# Side-chain replacements in a minibinder against protein pai 1

The starting design was an 83-residue minibinder modelled against protease synthase and sporulation negative regulatory protein pai 1 from Companilactobacillus. Every structure and outcome here came from computational prediction, and none was measured.

Target sequence: MENIIECKVSDVKELSEMSIKTFSETFAKDNTEKNMKEFLDGSYNVSALERELKDENSKFYFLIHDGDKAGYLKINLESNLVDLENILEIERIYLLKDYQNHGLGKSLMNYAQNMALDLHKDGICLGVWENNFKAQRFYARQGFKKVGAHDFNLGDSRQTDYTLLKKFAK

Starting binder sequence: NSEKQRRYRKVAKEIAKRVRKALQNGEDADKVMEELKKEFLKELGFEDEDKLQLFFKEEEIEGEQKLFLVVKIDGEQWEYLIN

A model of the two together, with the target as the first chain:
């Protein structure tokens, strides 16, 4: 029923389409069409994703549900979000709208956590937009705690991402 | 732009690591931060000392007081839970 497969460089076009669609579904109502297009064209174009797929620190995965690609996961083997070493980063974790609220987000999270444990990581971290309350509640239920923040400008608006960390037991 | 942001983020992480270590060793945090500011102003090539600022910030999280190190570099800001 569910399967999680690693993306290869040959999958880059489909990864671009998935990245654009999931990001649009999640954030379009909170951004202008101009800001959305500029971000998507700059960050999720084929060339940009190809560079990320070739980066040895980055790994991408598709979630397959009943034969359909339902979402994707990007992890980084090393992270600069925290001042701790040996922490795996979830940089992107997204589901298409039609596949949300079916427990598939937990499936991607468990996959990332099991990977971190198999790699002998001391924990797992991620960033979350301060106003993404649904995602924040999901991460809190998974045992993540706030350990930092990053303040940045988006156009003429000041925005904050929270840094969340789940440390594993010894 | 994104290379500059990546460089600043690595510097912020390194500063936070050294401040955490200094606190764990019982060193004077204010003195350590002054030394780190001098070092990284030189490394980053900043003549304007205000382009690198280091300070502590307290925040209440789930009823507990938490101490954060704030690292500001050329308009960007990172916060690290330090205790």
């Amino acid at each position: 029923m569910e399967n999680i497969i690693e993306c290869k460089v040959s999958d880059v076009k489909e990864l671009s389409e998935m990245s654009i669609k999931t990001f649009s579904e999640t954030f379009a109502k909170d951004n202008t069409e101009k800001n959305m297009k500029e971000f998507l064209d700059g960050s999720y174009n084929v060339s940009a994703l190809e560079r990320e797929l070739k980066d040895e620190n980055s790994k991408f995965y598709f979630l397959i549900h009943d034969g359909d690609k339902a979402g994707y996961l990007k992890i980084n083997l090393e992270s600069n979000l925290v001042d701790l070493e040996n922490i795996l980063e979830i940089e992107r974790i997204y589901l298409l709208k039609d596949y949300q609220n079916h427990g598939l987000g937990k499936s991607l999270m468990n996959y990332a956590q099991n990977m971190a444990l198999d790699l002998h990581k001391d924990g797992i971290c991620l960033g979350v937009w301060e106003n993404n309350f649904k995602a924040q509640r999901f991460y809190a239920r998974q045992g993540f705690k706030k350990v930092g923040a990053h303040d940045f400008n988006l156009g003429d608006s000041r925005q904050t991402d929270y840094t969340l960390l789940k440390k594993f037991a010894k | 732009n994104s290379e500059k942001q990546r460089r600043y983020r690595k510097v912020a992480k390194e500063i936070a690591k050294r401040v955490r270590k200094a606190l764990q060793n019982g060193e004077d945090a204010d003195k350590v931060m002054e030394e780190l500011k001098k070092e990284f102003l030189k490394e980053l090539g900043f003549e304007d000392e205000d382009k690198l600022q280091l300070f502590f910030k307290e925040e209440e999280i789930e009823g507990e007081q938490k101490l954060f190190l704030v690292v500001k570099i050329d308009g960007e800001q990172w916060e690290y839970l330090i205790n």

The binder's third strand paired with a target strand through backbone hydrogen bonds to Val147, Ala149 and Asp151. Its first helix lay against the target loop from Ser79 to Glu85, where binder Lys13 and Lys17 formed salt bridges with target Glu85, and binder Arg20 with target Asp83. On the binder's first strand, Glu59 bridged to target Lys146.

Each design below was made from the best design so far and compared with it. All replacements were in the binder.

## p.Arg9Gln

The predicted effect of p.Arg9Gln was positive. Both side chains packed against target Asn80 from the first helix, so the contacts did not explain the gain, although they suggested that no charge was needed here. Gln9 was carried forward.

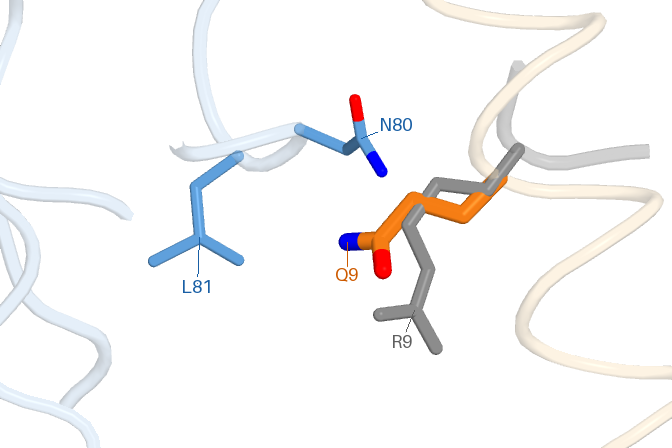
The p.Arg9Gln replacement near target Asn80 and Leu81, with the old side chain gray, the new one orange and target residues blue. These views use one predicted model apiece and draw its polar contacts as dashes; the discussion ignores those that don't recur across predictions.

## p.Glu59Phe/p.Phe68Tyr/p.Glu76Phe

The calculation disfavored this design, and it was dropped. Binder Phe59 could not keep the salt bridge to target Lys146. On the second strand, Tyr68 still met target Gly148 but no longer Val147. On the third, Phe76 leaned on target Arg158, whereas glutamate had hydrogen-bonded to target His150. New hydrogen bonds to target Asp151 apparently did not offset these losses.

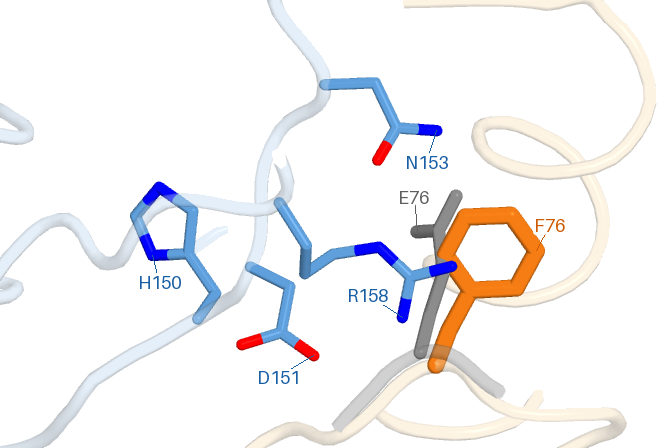
The p.Glu76Phe replacement with target His150, Asp151 and Arg158.

## p.Gln5Leu/p.Gln77Asn/p.Tyr80Trp

By the model, this design was far less likely to bind, and it was set aside. In the first helix, Leu5 lost the packing that glutamine had made on target His150. In the third strand, the shorter Asn77 kept its backbone bond to target Asp151 but stopped packing there, while Trp80 met target Val82 and Asp83 as tyrosine had. Binder Lys13 lost its bridge to target Glu85, and binder Glu76 switched from target His150 to Arg158. The bulkier ring may have shifted the fit, but no replacement was tested alone.

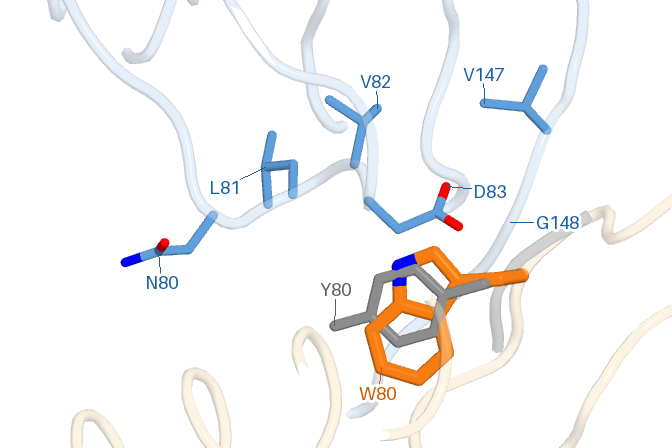
The p.Tyr80Trp replacement with target Val82, Asp83 and Val147.

## p.Ile61Leu

The predicted effect was neutral, so p.Ile61Leu was not adopted here. On the first strand, isoleucine had no lasting target contact, and its isomer leucine only grazed target Lys146.

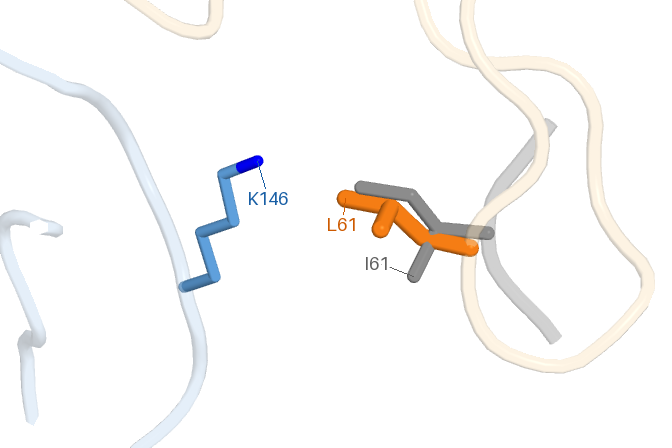
The p.Ile61Leu replacement beside target Lys146.

## p.Gln5Met/p.Glu59Arg/p.Leu81Val

This combination was strongly disfavored by the calculation and was discarded. No reliable binding pose emerged, leaving only the old contacts to reason from. Binder Arg59 put a positive charge where glutamate had paired with target Lys146, inviting repulsion. Binder Val81 shortened a third-strand side chain that had packed on target Val147, and Met5 replaced the glutamine against target His150.

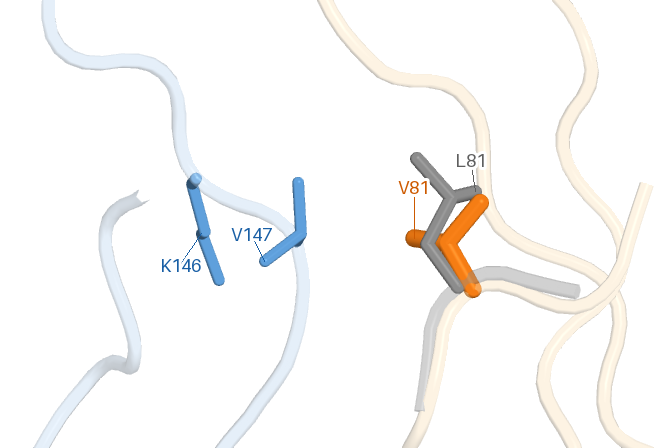
The p.Leu81Val replacement near target Lys146 and Val147.

## p.Asp74Ala

The model found this design about as likely to bind, and it was not kept. Neither residue in this binder loop contacted the target consistently. Binder Gln77 stopped packing on target Asp151, at no evident cost.

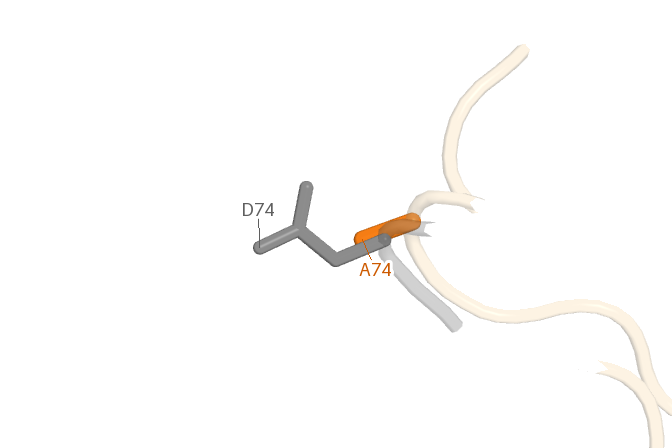
The p.Asp74Ala replacement, with no target residue close enough to draw.

## p.Glu34Ala/p.Gln77Thr/p.Glu79Ser

The calculation favored this design, which became the best design so far. Binder Glu79 had sat close to target Asp151, acid beside acid. Ser79 removed that pairing, kept the backbone bond to target Ala149 and added a side-chain hydrogen bond to the same residue's backbone. Binder Thr77, whose branched shape suits strands, preserved glutamine's contacts with target Asp151. Position 34, in the second helix, had no stable target contact before or after. Charge relief was a plausible explanation, though the replacements were not separated.

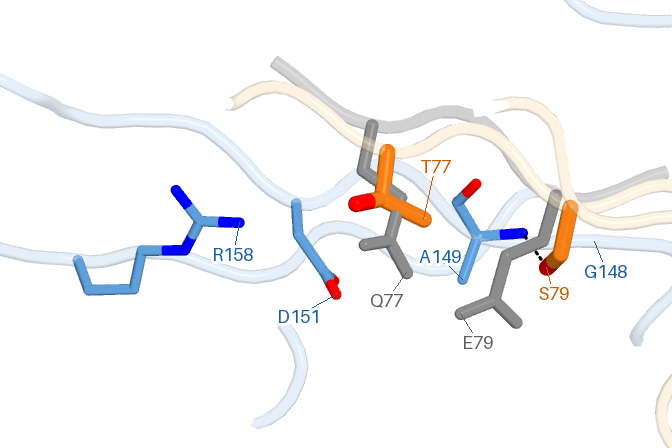
The p.Gln77Thr/p.Glu79Ser replacements with target Ala149 and Asp151.

## p.Lys17Glu/p.Gly75Ser/p.Glu76Leu

Here the predicted effect was negative, and nothing was carried forward. Binder Glu17 turned a salt bridge with target Glu85 into a meeting of like charges, and binder Lys13 lost its bridge there too. Leu76 gave up glutamate's contacts with target His150 and Phe152 and rested on target Asp151. In the preceding loop, Ser75 added a hydrogen bond to target Arg158, probably too little to balance a charge reversal beside an acidic loop.

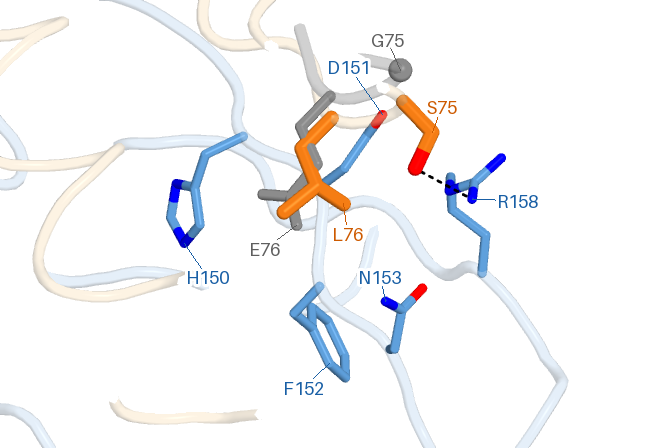
The p.Gly75Ser/p.Glu76Leu replacements with target His150, Asp151, Phe152 and Arg158.

## p.Lys13Glu/p.Arg20Gln/p.Glu76Ile

The predicted effect was strongly negative, and the design was dropped. The model could not place the binder with confidence. Binder Lys13 and Arg20 had bridged to target Glu85 and Asp83, so reversing one charge and neutralizing the other probably undermined the helix's hold. Binder Ile76 also lacked the group that had hydrogen-bonded to target His150.

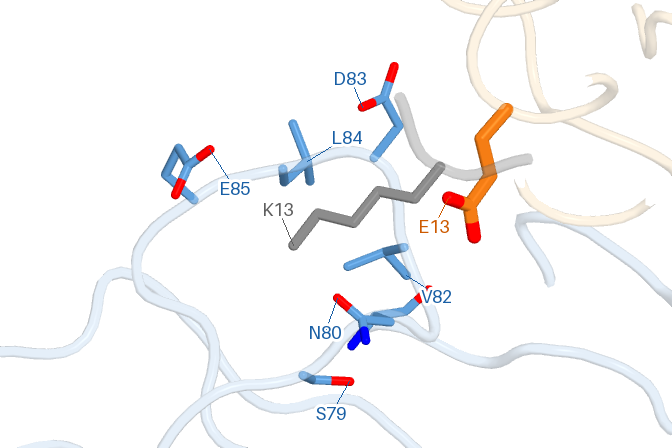
The p.Lys13Glu replacement by target Asn80, Asp83 and Glu85.

## p.Gln5Met/p.Glu76His/p.Trp78Asn

The calculation neither favored nor disfavored this design, so the best design so far stood. Binder Gln5, Glu76 and third-strand Trp78 had all contacted target His150, and their replacements only brushed the stretch from target Ala149 to Asn153. Binder Thr77 traded packing on target Asp151 for another backbone hydrogen bond, and binder Gln9 left target Asn80. The side-chain contacts around target His150 therefore seemed replaceable.

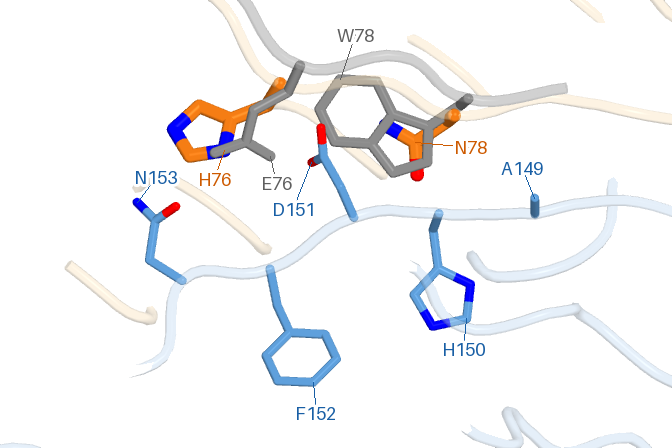
The p.Glu76His/p.Trp78Asn replacements along target Ala149 to Asn153.

## p.Phe40Tyr

This replacement had essentially no predicted effect and was not retained. It added a hydroxyl group in the second helix, where neither ring engaged the target steadily.

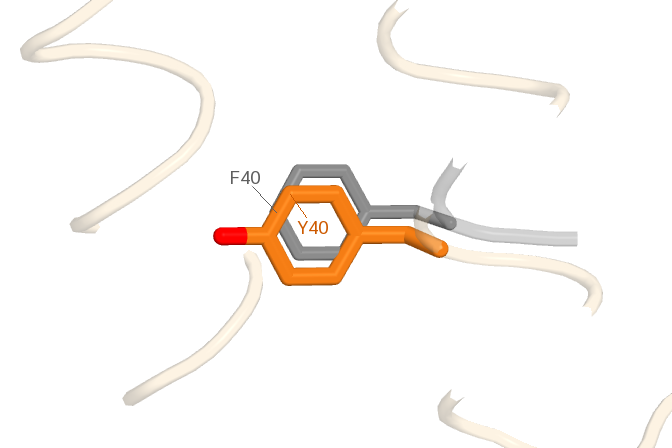
The p.Phe40Tyr replacement, with no target residue within drawing distance.

## p.Lys13Arg/p.Ile61Leu/p.Ile82Met

This design was more likely to bind, by the model, and all its replacements were carried forward. Binder Arg13 kept lysine's bridge to target Glu85 and its packing on target Asn80 and Asp83. It exchanged a hydrogen bond to the backbone of target Ser79 for bonds to the backbones of target Val82 and Leu84, and also packed on Val82. Arginine's broad guanidinium group suits such a loop because it can donate hydrogen bonds in several directions. Binder Arg20 gained packing on target Leu84, while binder Tyr80 lost target Val82.

Binder Leu61 and Met82, the latter just past the third strand, only skimmed target Lys146 and Asp83, respectively. Since p.Ile61Leu alone had been neutral earlier, Arg13 was the likeliest contributor, although it was never isolated.

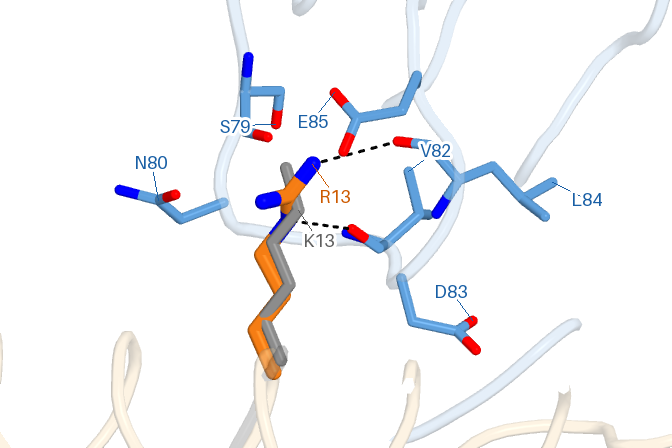
The p.Lys13Arg replacement with target Ser79, Val82, Leu84 and Glu85.

## p.Gln5Asp/p.Gln9Met/p.Lys10Glu

These first-helix replacements were disfavored by the calculation and were not kept. Binder Asp5 lost contact with target His150, Met9 packed on target Asn80 as before, and Glu10 remained at that residue's fringe. The contacts explained little, but added negative charge may have suited this acidic surface poorly.

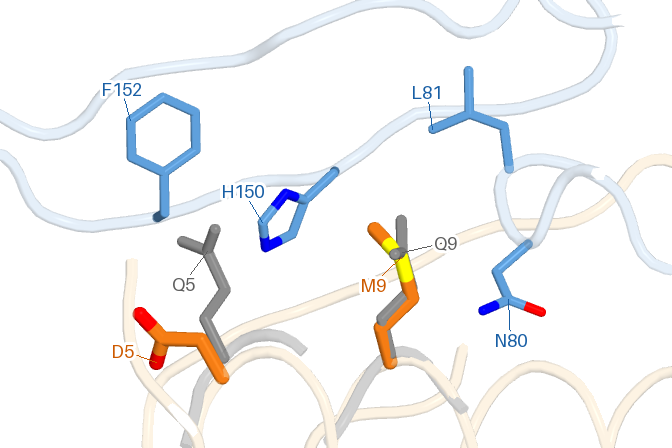
The p.Gln5Asp/p.Gln9Met replacements near target Asn80 and His150.

## p.Gln5Asn/p.Glu59Asn/p.Tyr80Gln

The model made this design much less likely to bind, and it was set aside. Binder Asn59 lost the bridge to target Lys146, and Asn5 no longer reached target His150. Binder Gln80 still met target Asp83, but binder Lys17 stopped packing there. Losing both a charge pair and tyrosine's flat packing surface may have accounted for the large drop.

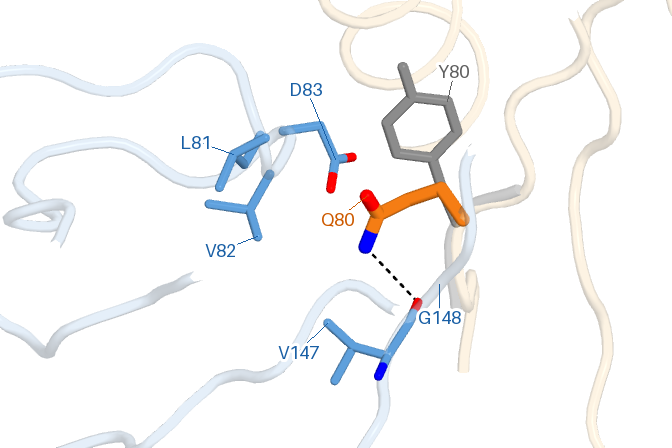
The p.Tyr80Gln replacement with target Val82, Asp83 and Val147.

## p.Ala16Ile/p.Thr77Trp/p.Trp78His

The calculation heavily disfavored this design, and it was discarded. It yielded no trustworthy pose. Binder Ala16 in the first helix had packed on target Asp83, and binder Thr77 on target Asp151, so larger side chains may have crowded either site. His78, facing target His150, seemed a less likely cause, since a design with asparagine there had been tolerated.

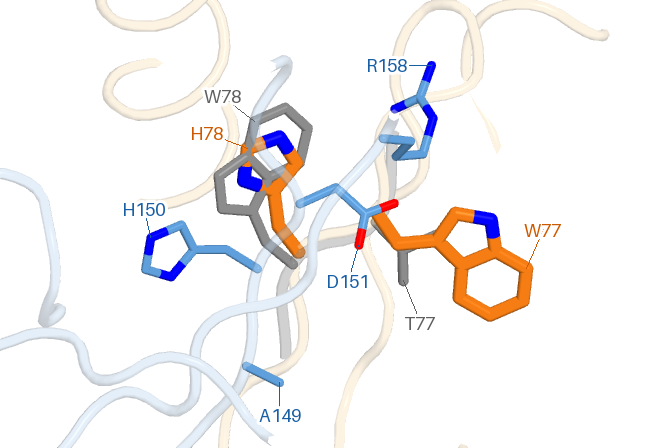
The p.Thr77Trp/p.Trp78His replacements with target Ala149, His150 and Asp151.

## p.Lys13Asn/p.Ala16Arg/p.Lys17Arg

Numbered against the starting sequence, this design was p.Lys13Asn/p.Ala16Arg/p.Lys17Arg, with Asn13 taking the place of the adopted arginine. Its predicted effect was sharply negative, and it was dropped. The binder's placement became uncertain. Asparagine lacked the reach and charge with which binder Arg13 had held the target loop, and Arg16 may have been too bulky against target Asp83. Binder Arg17 preserved the charge facing target Glu85, but positive charge alone apparently did not suffice.

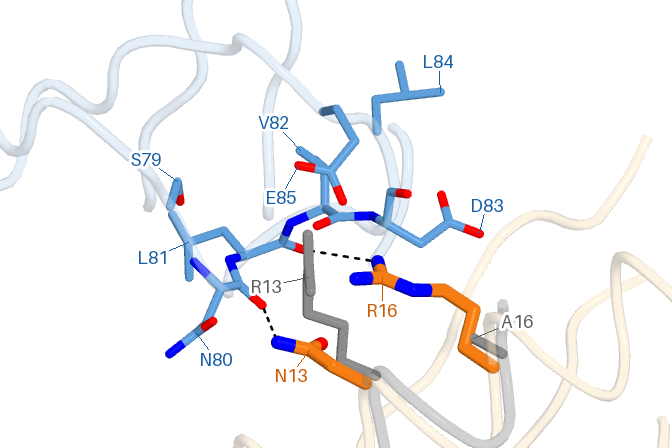
The p.Arg13Asn/p.Ala16Arg replacements beside the target loop from Ser79 to Glu85.

## p.Asn1Asp/p.Arg20Lys/p.Glu59Asp

By the model, this design was less likely to bind, and it was not adopted. Binder Lys20 kept the bridge to target Asp83 but lost packing on target Leu84, and binder Arg13 stopped packing on target Asp83. Binder Asp59, shorter than glutamate, no longer bridged to target Lys146. Position 1 had no persistent target contact either way. Reach and shape seemed to matter even where charge was conserved.

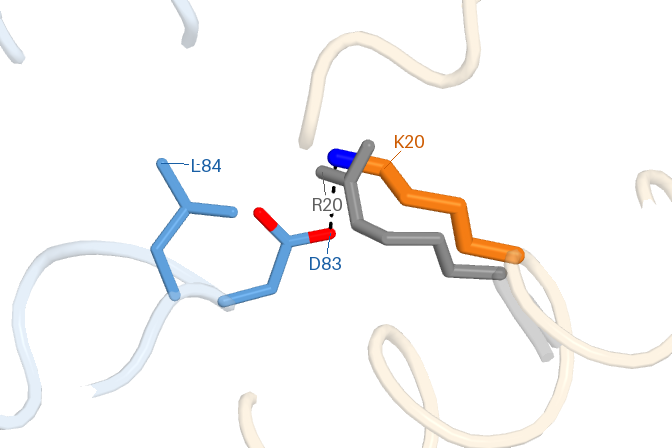
The p.Arg20Lys replacement with target Asp83 and Leu84.

## The best design overall

The best design carried p.Arg9Gln/p.Lys13Arg/p.Glu34Ala/p.Ile61Leu/p.Gln77Thr/p.Glu79Ser/p.Ile82Met. By the model, it was far more likely to bind than the starting design. Its interface was confidently predicted and also included a salt bridge from binder Glu62 to target Lys145.

Final binder sequence: NSEKQRRYQKVAREIAKRVRKALQNGEDADKVMAELKKEFLKELGFEDEDKLQLFFKEEELEGEQKLFLVVKIDGETWSYLMN

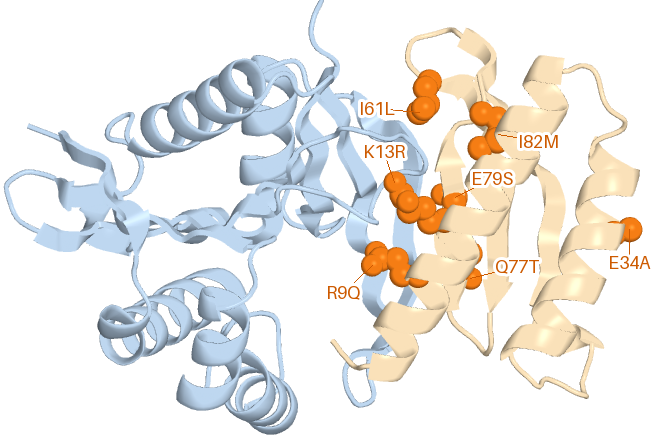
The whole final complex, with the target pale blue, the binder pale orange and side chains that differ from the start as orange spheres.

## What the predictions favored against this target

Most replacements came in groups, so these preferences were largely inferred. At the target's acidic loop, the predictions favored long, positive binder side chains: Arg13 and Lys17 toward target Glu85, and Arg20 toward target Asp83. Among them, small Ala16 appeared to fit best, and glutamine was preferred to arginine at binder position 9.

Along the target strand, they favored backbone pairing from binder positions 77, 79 and 81, with compact Thr77, uncharged Ser79 and hydrophobic Leu81. Designs that replaced binder Tyr80, or the Glu59 that reached target Lys146, all fared worse. Binder positions 5, 76 and 78 tolerated some change.

The features to avoid, on these predictions, were added acids facing target Asp83 and Glu85, an acid at binder position 79 near target Asp151, bulk at binder positions 16 and 77, and shortened salt-bridge partners.